# A minibinder for proline racemase

Let us begin with a cysteine. It sits in a loop of our target, a proline racemase from Bacilli, at a site we approach with a 91-residue minibinder. Every structure and binding effect here comes from computation, not from measurement.

Here is the target: MIENENDLIVKTIDTHTMGDPTRIVVEGLPKIEGRTMLEKKKKLIEECDYIRSSLILEPRGHRDMFGAVLLEPVNPAADIGVVFMDTQAYLNMCGHGTIGVTTALLETGIIKKEGDEVFLTLDTPAGLVKVCAKRKNNRVESVSFVNVPAFYWGEEIKVFVEELGDIYVDISFGGSFFGFVYCNDIGLDLVPENADKLGEIGKKIRDAINQQIKVEHPLKSEINKVDLVLFLDGSNNEGVHTKNVAVFGDGQVARSACGTGLSAQLARMHAIEQLSLNEEFVTEGIIETAFKGRLLEETTVGHFKAVIPEITGNAYIMGKHEFYIHRDDPLSNGFLLKYSKVKFNCYQE

And here is the starting binder: SDDDDDLDEIDALLDELKELAESEFDDEEELDEKYDKMLKKMKEALKLLKKMPGEENKEARKIIEDAWEQFVRYIIEYIEDYDDDYYNGWI

Folding the sequences together gives this model.
Amino acid sequence: MIENENDLIVKTIDTHTMGDPTRIVVEGLPKIEGRTMLEKKKKLIEECDYIRSSLILEPRGHRDMFGAVLLEPVNPAADIGVVFMDTQAYLNMCGHGTIGVTTALLETGIIKKEGDEVFLTLDTPAGLVKVCAKRKNNRVESVSFVNVPAFYWGEEIKVFVEELGDIYVDISFGGSFFGFVYCNDIGLDLVPENADKLGEIGKKIRDAINQQIKVEHPLKSEINKVDLVLFLDGSNNEGVHTKNVAVFGDGQVARSACGTGLSAQLARMHAIEQLSLNEEFVTEGIIETAFKGRLLEETTVGHFKAVIPEITGNAYIMGKHEFYIHRDDPLSNGFLLKYSKVKFNCYQE
Amino acid sequence: SDDDDDLDEIDALLDELKELAESEFDDEEELDEKYDKMLKKMKEALKLLKKMPGEENKEARKIIEDAWEQFVRYIIEYIEDYDDDYYNGWI
Repeated sequence: MIENENDLIVKTIDTHTMGDPTRIVVEGLPKIEGRTMLEKKKKLIEECDYIRSSLILEPRGHRDMFGAVLLEPVNPAADIGVVFMDTQAYLNMCGHGTIGVTTALLETGIIKKEGDEVFLTLDTPAGLVKVCAKRKNNRVESVSFVNVPAFYWGEEIKVFVEELGDIYVDISFGGSFFGFVYCNDIGLDLVPENADKLGEIGKKIRDAINQQIKVEHPLKSEINKVDLVLFLDGSNNEGVHTKNVAVFGDGQVARSACGTGLSAQLARMHAIEQLSLNEEFVTEGIIETAFKGRLLEETTVGHFKAVIPEITGNAYIMGKHEFYIHRDDPLSNGFLLKYSKVKFNCYQE
Repeated sequence: SDDDDDLDEIDALLDELKELAESEFDDEEELDEKYDKMLKKMKEALKLLKKMPGEENKEARKIIEDAWEQFVRYIIEYIEDYDDDYYNGWI
């Protein structure tokens, strides 16, 4: 295609991690300056949001789409900078996105490293993320990342939810605060056929928790809301210990088991003496794809007992794209079909 | 020896990084100066750590990482107008 001077051409590598997509922007973004990755994220929001909106929203993306932008790192110990994004916001961190980005970087040769076991450090708005990729025949078979200290915040907390009545939730931190809800308490199986209902109920529960319970990270006071609900059940699949379905944002349902949710779950299990260090724990998501987790060491977060989780999953490159974003296209900045406008604390309009 | 000199230099750099990470700043210009010093010293330390194997390298890297995290924390508290609208965005 012959280039028009008013067109923007953006190149991406698209991956999925156990069903959750990551559209990785590799070319087409101007240089983003900042003293921290959080400042770079802020500049993306203020000056370059058309990249997210054009690629992540319809028609190029969809309501449940995720992406990542590759940037120069700020921390000199990092191999590359990454800012994650979805249809609602830029993200400080994304577990499935980390696995997808690592897989793409290594399989396409954007980062060249030798050996069957490769270590990378990503510079994100959440800080450094250390990953280990295991390769066989130049194929990345798995990626493990080390998450931040995770801790169990509170158990059996009563919350009134409109149309459900009183329910009891556990709250745990694994990078975000999660409200844990056992599927028996809501009368819904964790199956794809119930995804829309789980999204709606999960959003209501999260909102009710935030209206009634004050959480706060003891060392990071700006982290003071439950952003996700994790629905929990057992699993009938051999070698799988639980089924986890995360609901976040505007009622989106994670396709994967949610690595950050698994981190929070492992912290709870350790705190109630049901999981030891280095013990492998396997969980599946709503489409029955699995993540693995284990605890590397014990620590503290303020007054909380805490653990360092390691999460392992795998991703596949689905394609490389060259997107043409025409200046005269009235839909170039994207759109989403919404049946109602529901706003959470992620953005104010 | 050259190895002893490298160890002394690393220890000095780590001490400087800890001091910079704990120091306060009053305005944007002072922040920029501390930021530049922080980056310069981290690069020097990391260059020397390529010569050091084993547990000493691991311990030194952790000190560097902790100092950077603390310094970034001060930047966040100084620059971000985050109290009511902050979104953690960790999925």

That cysteine is the target's C94. The binder's tail, ending in W90 and I91, lies along the stretch around it. The binder's second helix rests against the target's R35, V74 and P76, while its third reaches the target's T36, L38, K130 and E222. Each candidate is made from the best design so far, the incumbent, and compared with it. All mutations are in the binder.

## Aromatics beside the target's V74

We start with Y35F, whose predicted affinity is higher than the starting design's. In the second helix, the phenylalanine packs against the target's R35 and V74 just as the tyrosine does, so the contacts do not explain the gain. Perhaps the hydroxyl is costly to bury without a partner. This candidate becomes the incumbent.

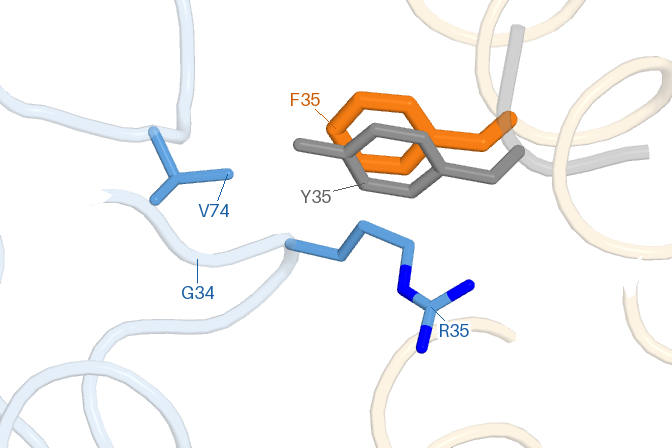
Y35F beside the target's G34, R35 and V74, with the old side chain gray, the new one orange and target residues blue. Here and below, any dashes link polar atoms that lie close in one sampled model; a bond that most other predictions lack is treated as absent in the text.

W68V, in the third helix, seems to hurt predicted binding badly. The tryptophan lies against the target's V74 and N75, and with valine there is no reliable placement of the binder at all. A small branched side chain presumably cannot cover the same surface, and it is also less comfortable in a helix. We keep W68.

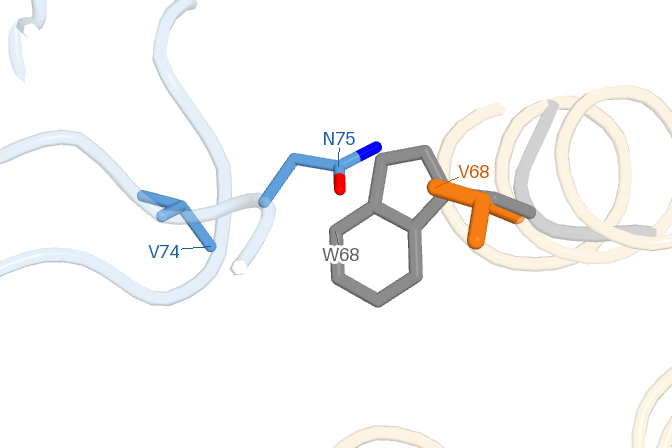
W68V laid onto the earlier design's pose, with the target's V74 and N75.

## The third helix and the tail

Now take E65D, I75Y and I91F together: the binder is predicted to bind more readily. In the third helix, D65 keeps the salt bridge to the target's K130, and Y75 touches the target's R35 as well as T36.

At the tail, isoleucine packs on the target's F66, L91 and F248. Phenylalanine gives up L91 but adds C94, H96, L228, A254 and C258, keeping the backbone hydrogen bonds. The ring plausibly fills this largely nonpolar pocket better, though we cannot credit any mutation separately. Despite some lost second-helix contacts, all three go forward.

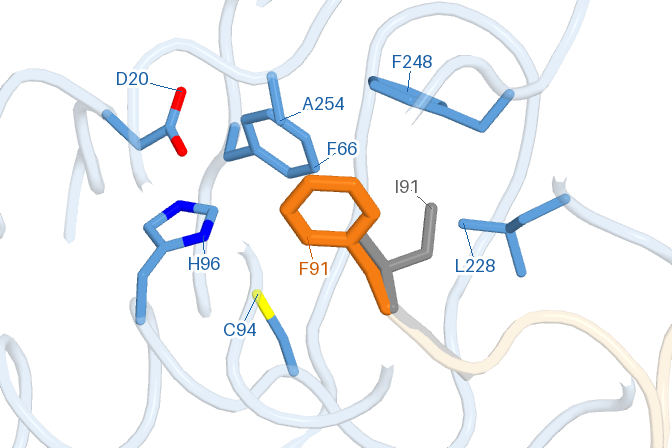
I91F among the target's D20, F66, C94, H96, L228, F248 and A254.

For the candidate with V72E, Y87R and F91L, predicted affinity declines. E72 still touches the target's T36, but brings a charge to a formerly nonpolar position. In the tail, R87 trades the tyrosine's packing on the target's E222 for a backbone hydrogen bond to N92. The terminal leucine only grazes the pocket, and its backbone hydrogen bonds are gone. That looser anchor is a likely contributor, and the incumbent stays.

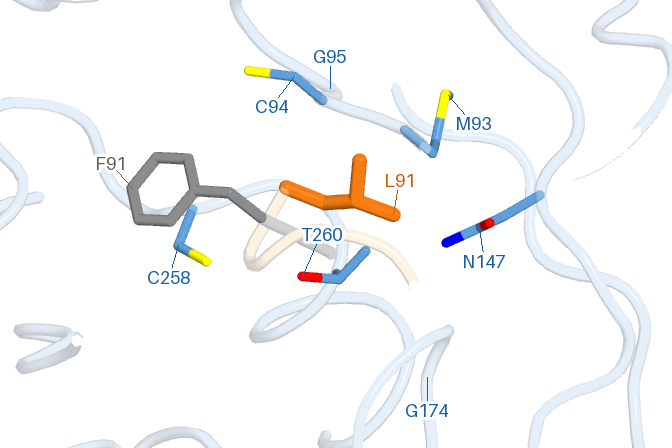
F91L with the target's M93, C94, G95, C258 and T260.

## Around the target's R35 and P76

With F71Y, predicted affinity rises. The phenylalanine, in the third helix, has no consistent contact with the target. Tyrosine hydrogen-bonds to the backbone of the target's R35 and packs on R35 and T36. The binder's E28 and L31 also regain R35, although Y75 lets go of it. Compare position 35: a hydroxyl seems worthwhile where it finds a partner. This is our new incumbent.

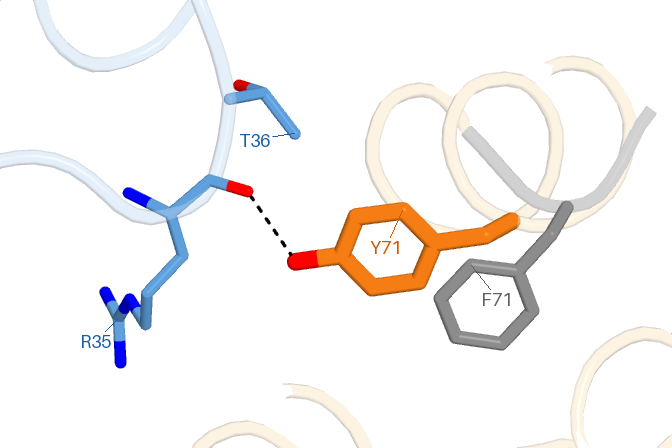
F71Y next to the target's R35 and T36.

The binder bearing M42N, W68L and N88V is predicted to engage the target far less tightly, and it has no dependable pose. In the incumbent, M42 packs on the target's P76, W68 covers V74 and N75, and N88 in the tail merely brushes N92. Making one nonpolar contact polar while shrinking another probably undermines the helical face, though the blame cannot be apportioned. We set it aside.

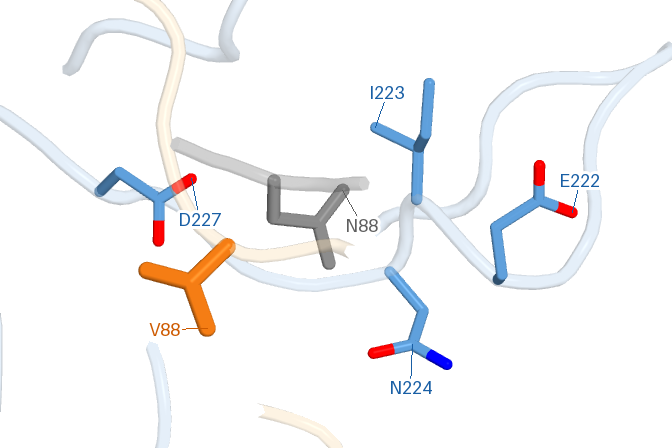
N88V with the target's E222, I223, N224 and D227.

Next is K43A, with a much lower predicted affinity. This second-helix lysine packs on the target's P76, which alanine hardly reaches. Other packing goes too: the binder's L39 leaves P76, W68 leaves N75, and Y75 leaves L38. A new salt bridge from the binder's E69 to the target's K220 does not compensate. The lysine's long hydrocarbon stem is probably what serves here, and we retain it.

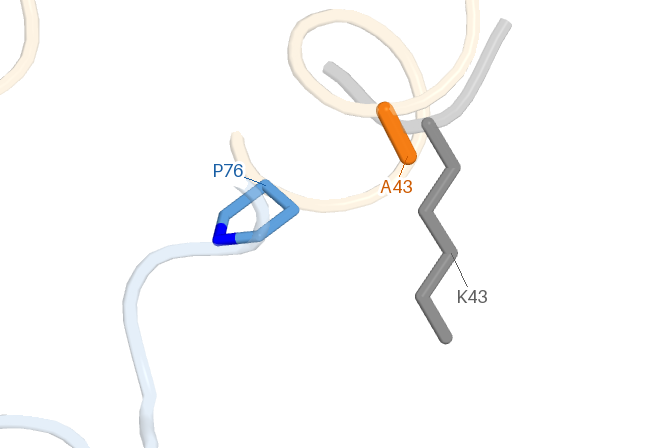
K43A beside the target's P76.

The combination Y71Q, I76E and F91I seems to hurt predicted binding greatly. Glutamine loses the tyrosine's hydrogen bond and packing at the target's R35 and T36. E76, in the third helix, still touches the target's L38 but puts a negative charge near its E222. Isoleucine returns to the terminal pocket without reaching either cysteine. Each is a plausible cost, and none goes forward.

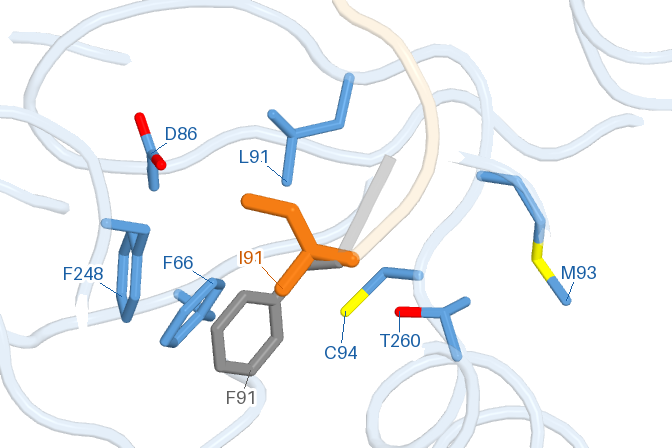
F91I with the target's F66, L91, M93, C94, F248 and T260.

Bring in L31V, L46S and D85N, and the binder is expected to bind about as before. In the second helix, V31 scarcely meets the target's R35, where leucine packs, and S46 keeps P76 but loses A77. In the tail, N85 skims the target's K225, where aspartate has no lasting contact. The pose shifts, and the binder's D32, D36 and L39 make new contacts with R35, which may offset the losses. The incumbent stands.

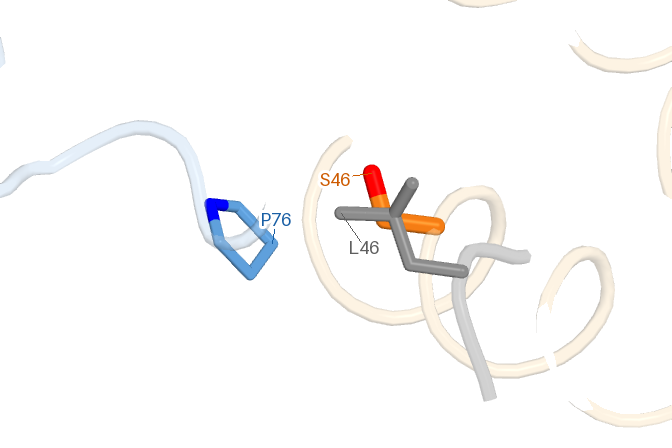
L46S near the target's P76, with the old binder laid onto the new pose.

## Helix positions facing K130, R35 and P76

For D65W, predicted affinity declines sharply, and the binder cannot be placed with confidence. Both glutamate and aspartate at this third-helix position form a salt bridge with the target's K130. Tryptophan removes the charge and adds considerable bulk, either of which could be the trouble. We stay with aspartate.

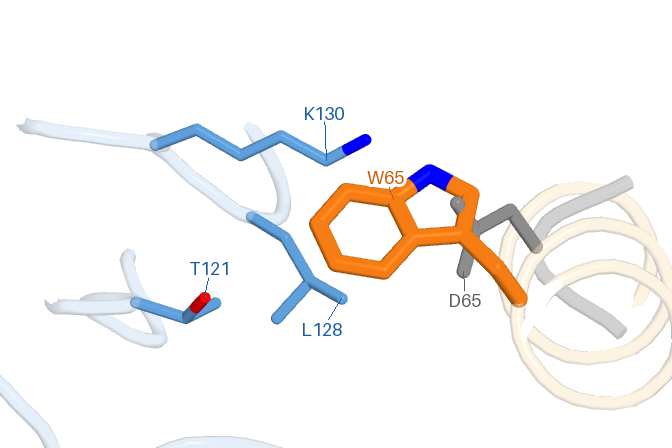
D65W with the target's T121, L128 and K130.

With L31R, modelled affinity falls steeply, again without a trustworthy pose. The leucine packs against the target's R35, so this mutation would put one positive charge beside another. Valine here is tolerated, at least alongside its companion mutations, which points to charge or size more than to a strict need for leucine. The candidate is dropped.

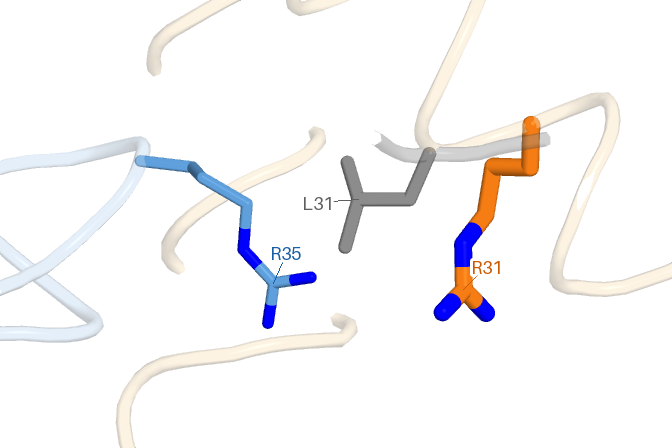
L31R laid onto the earlier design's pose, beside the target's R35.

The binder bearing L39F is predicted to engage the target much less tightly. In the second helix, leucine packs on the target's P76, whereas phenylalanine lies against R35 and V74. Meanwhile the binder's L31 loses R35, and its Y86 loses the target's K41 and K42. The larger ring may unsettle the fit well beyond its own position, so we keep leucine.

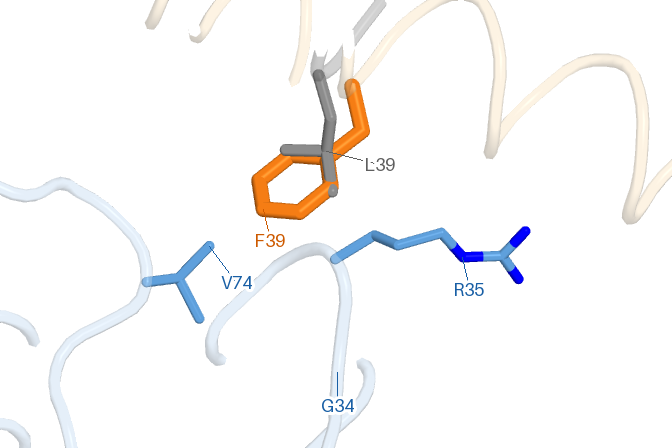
L39F with the target's G34, R35 and V74, the old binder laid onto the new pose.

## Along the helices and into the pocket

Consider D32S, Y86E and F91L, for which predicted affinity is far lower. Serine gives up the second helix's salt bridge from D32 to the target's R35. In the tail, E86 loses the tyrosine's backbone hydrogen bond to the target's K41 and its packing on K42. The terminal leucine does pack in the pocket this time, but misses C94, H96, A254 and C258. The cost may be spread across these sites, and the incumbent remains.

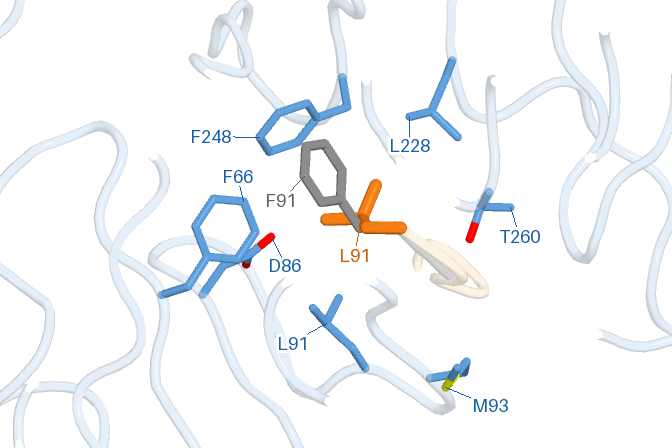
F91L with the target's F66, L91, M93, L228, F248 and T260.

W68V, R73D and F91H together seem to damage predicted binding severely, leaving no credible pose. R73, in the third helix, packs on the target's K220 and pairs with its E222, so aspartate would face a like charge. Histidine offers the pocket a more polar ring. But W68V alone already has a similar effect, so we learn little about the other two, and we take none.

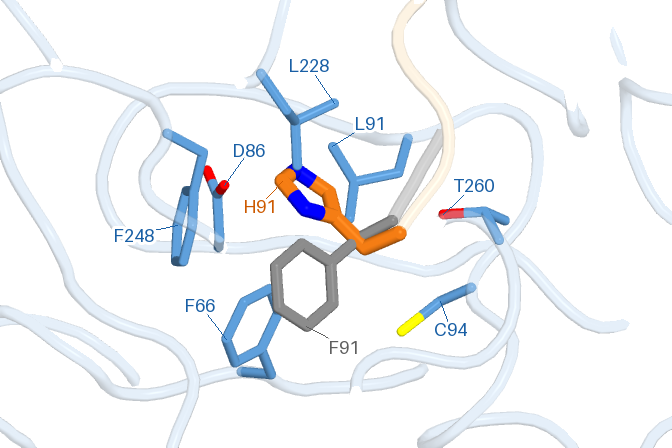
F91H with the target's F66, C94, L228, F248 and T260.

With M42L, the binder is predicted to bind less readily. Methionine reaches from the second helix to the target's P76, while leucine makes no steady contact. The binder's E28 and L31 lose the target's R35, and F35 loses V74, although other contacts form. Being hydrophobic appears insufficient here; methionine's reach and flexibility probably matter. M42 stays.

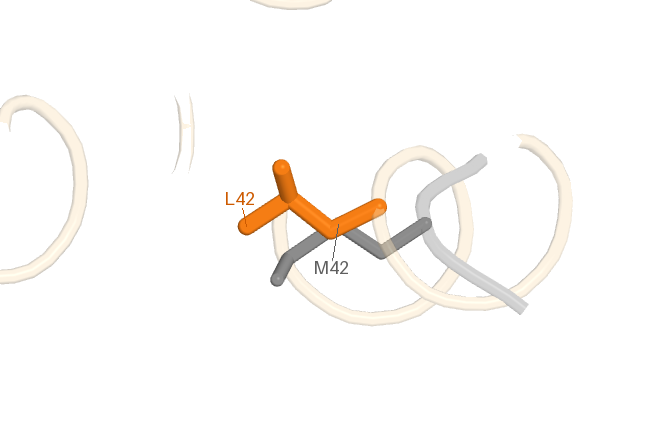
M42L with the old binder laid onto the new pose, and no target residue close enough to draw.

For G89I, predicted affinity holds roughly steady. This tail position keeps its backbone hydrogen bond to the target's N92, and the new side chain packs on the target's L91. However, the binder's Y86 slips off the target's K42, and Y87 off I223. Gains and losses may cancel, and we keep glycine.

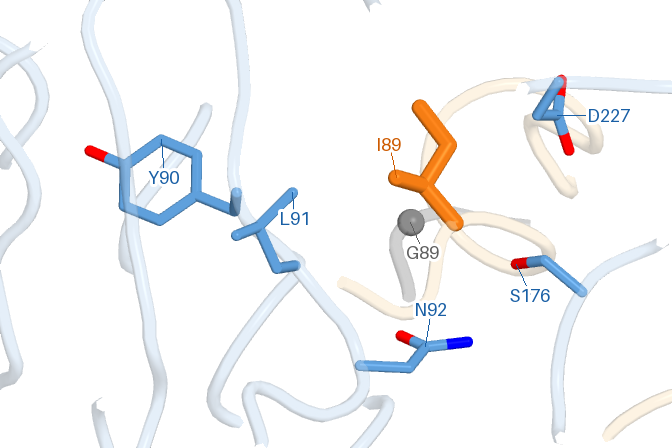
G89I with the target's Y90, L91, N92, S176 and D227.

## The interface as a whole

The best design carries Y35F, E65D, F71Y, I75Y and I91F. It is predicted to bind far better than the start, with a confidently modelled interface.

Here is its sequence: SDDDDDLDEIDALLDELKELAESEFDDEEELDEKFDKMLKKMKEALKLLKKMPGEENKEARKIIDDAWEQYVRYYIEYIEDYDDDYYNGWF

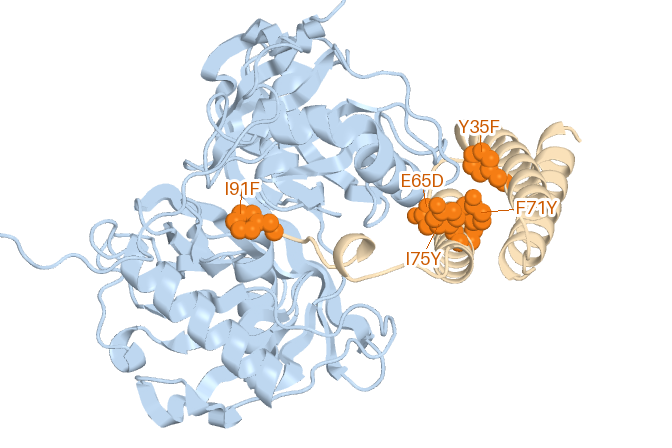
The final complex, with the target pale blue, the binder pale orange and side chains that differ from the start as orange spheres.

So what does this target want? At the pocket around its C94, the predictions favor a tail held by backbone hydrogen bonds and ending in a large nonpolar side chain. The binder's F91 fills it most extensively, though that position is never changed alone. W90 beside it packs broadly and is never varied.

Around the target's R35 and T36, they favor acids at binder positions 28 and 32, a nonpolar residue at 31, phenylalanine at 35, and a hydrogen-bonding tyrosine at 71, with Y75 alongside. Over the target's V74 to P76, they favor close shape matching: the broad W68, the long M42 and K43, and leucine at 39. An acid at binder position 65 and an arginine at 73 complement the target's K130 and E222.

The predictions argue against shortening the side chains at 42, 43 and 68, adding bulk at 39 or 65, and placing a positive charge against the target's R35 or, less certainly, a negative one near its E222.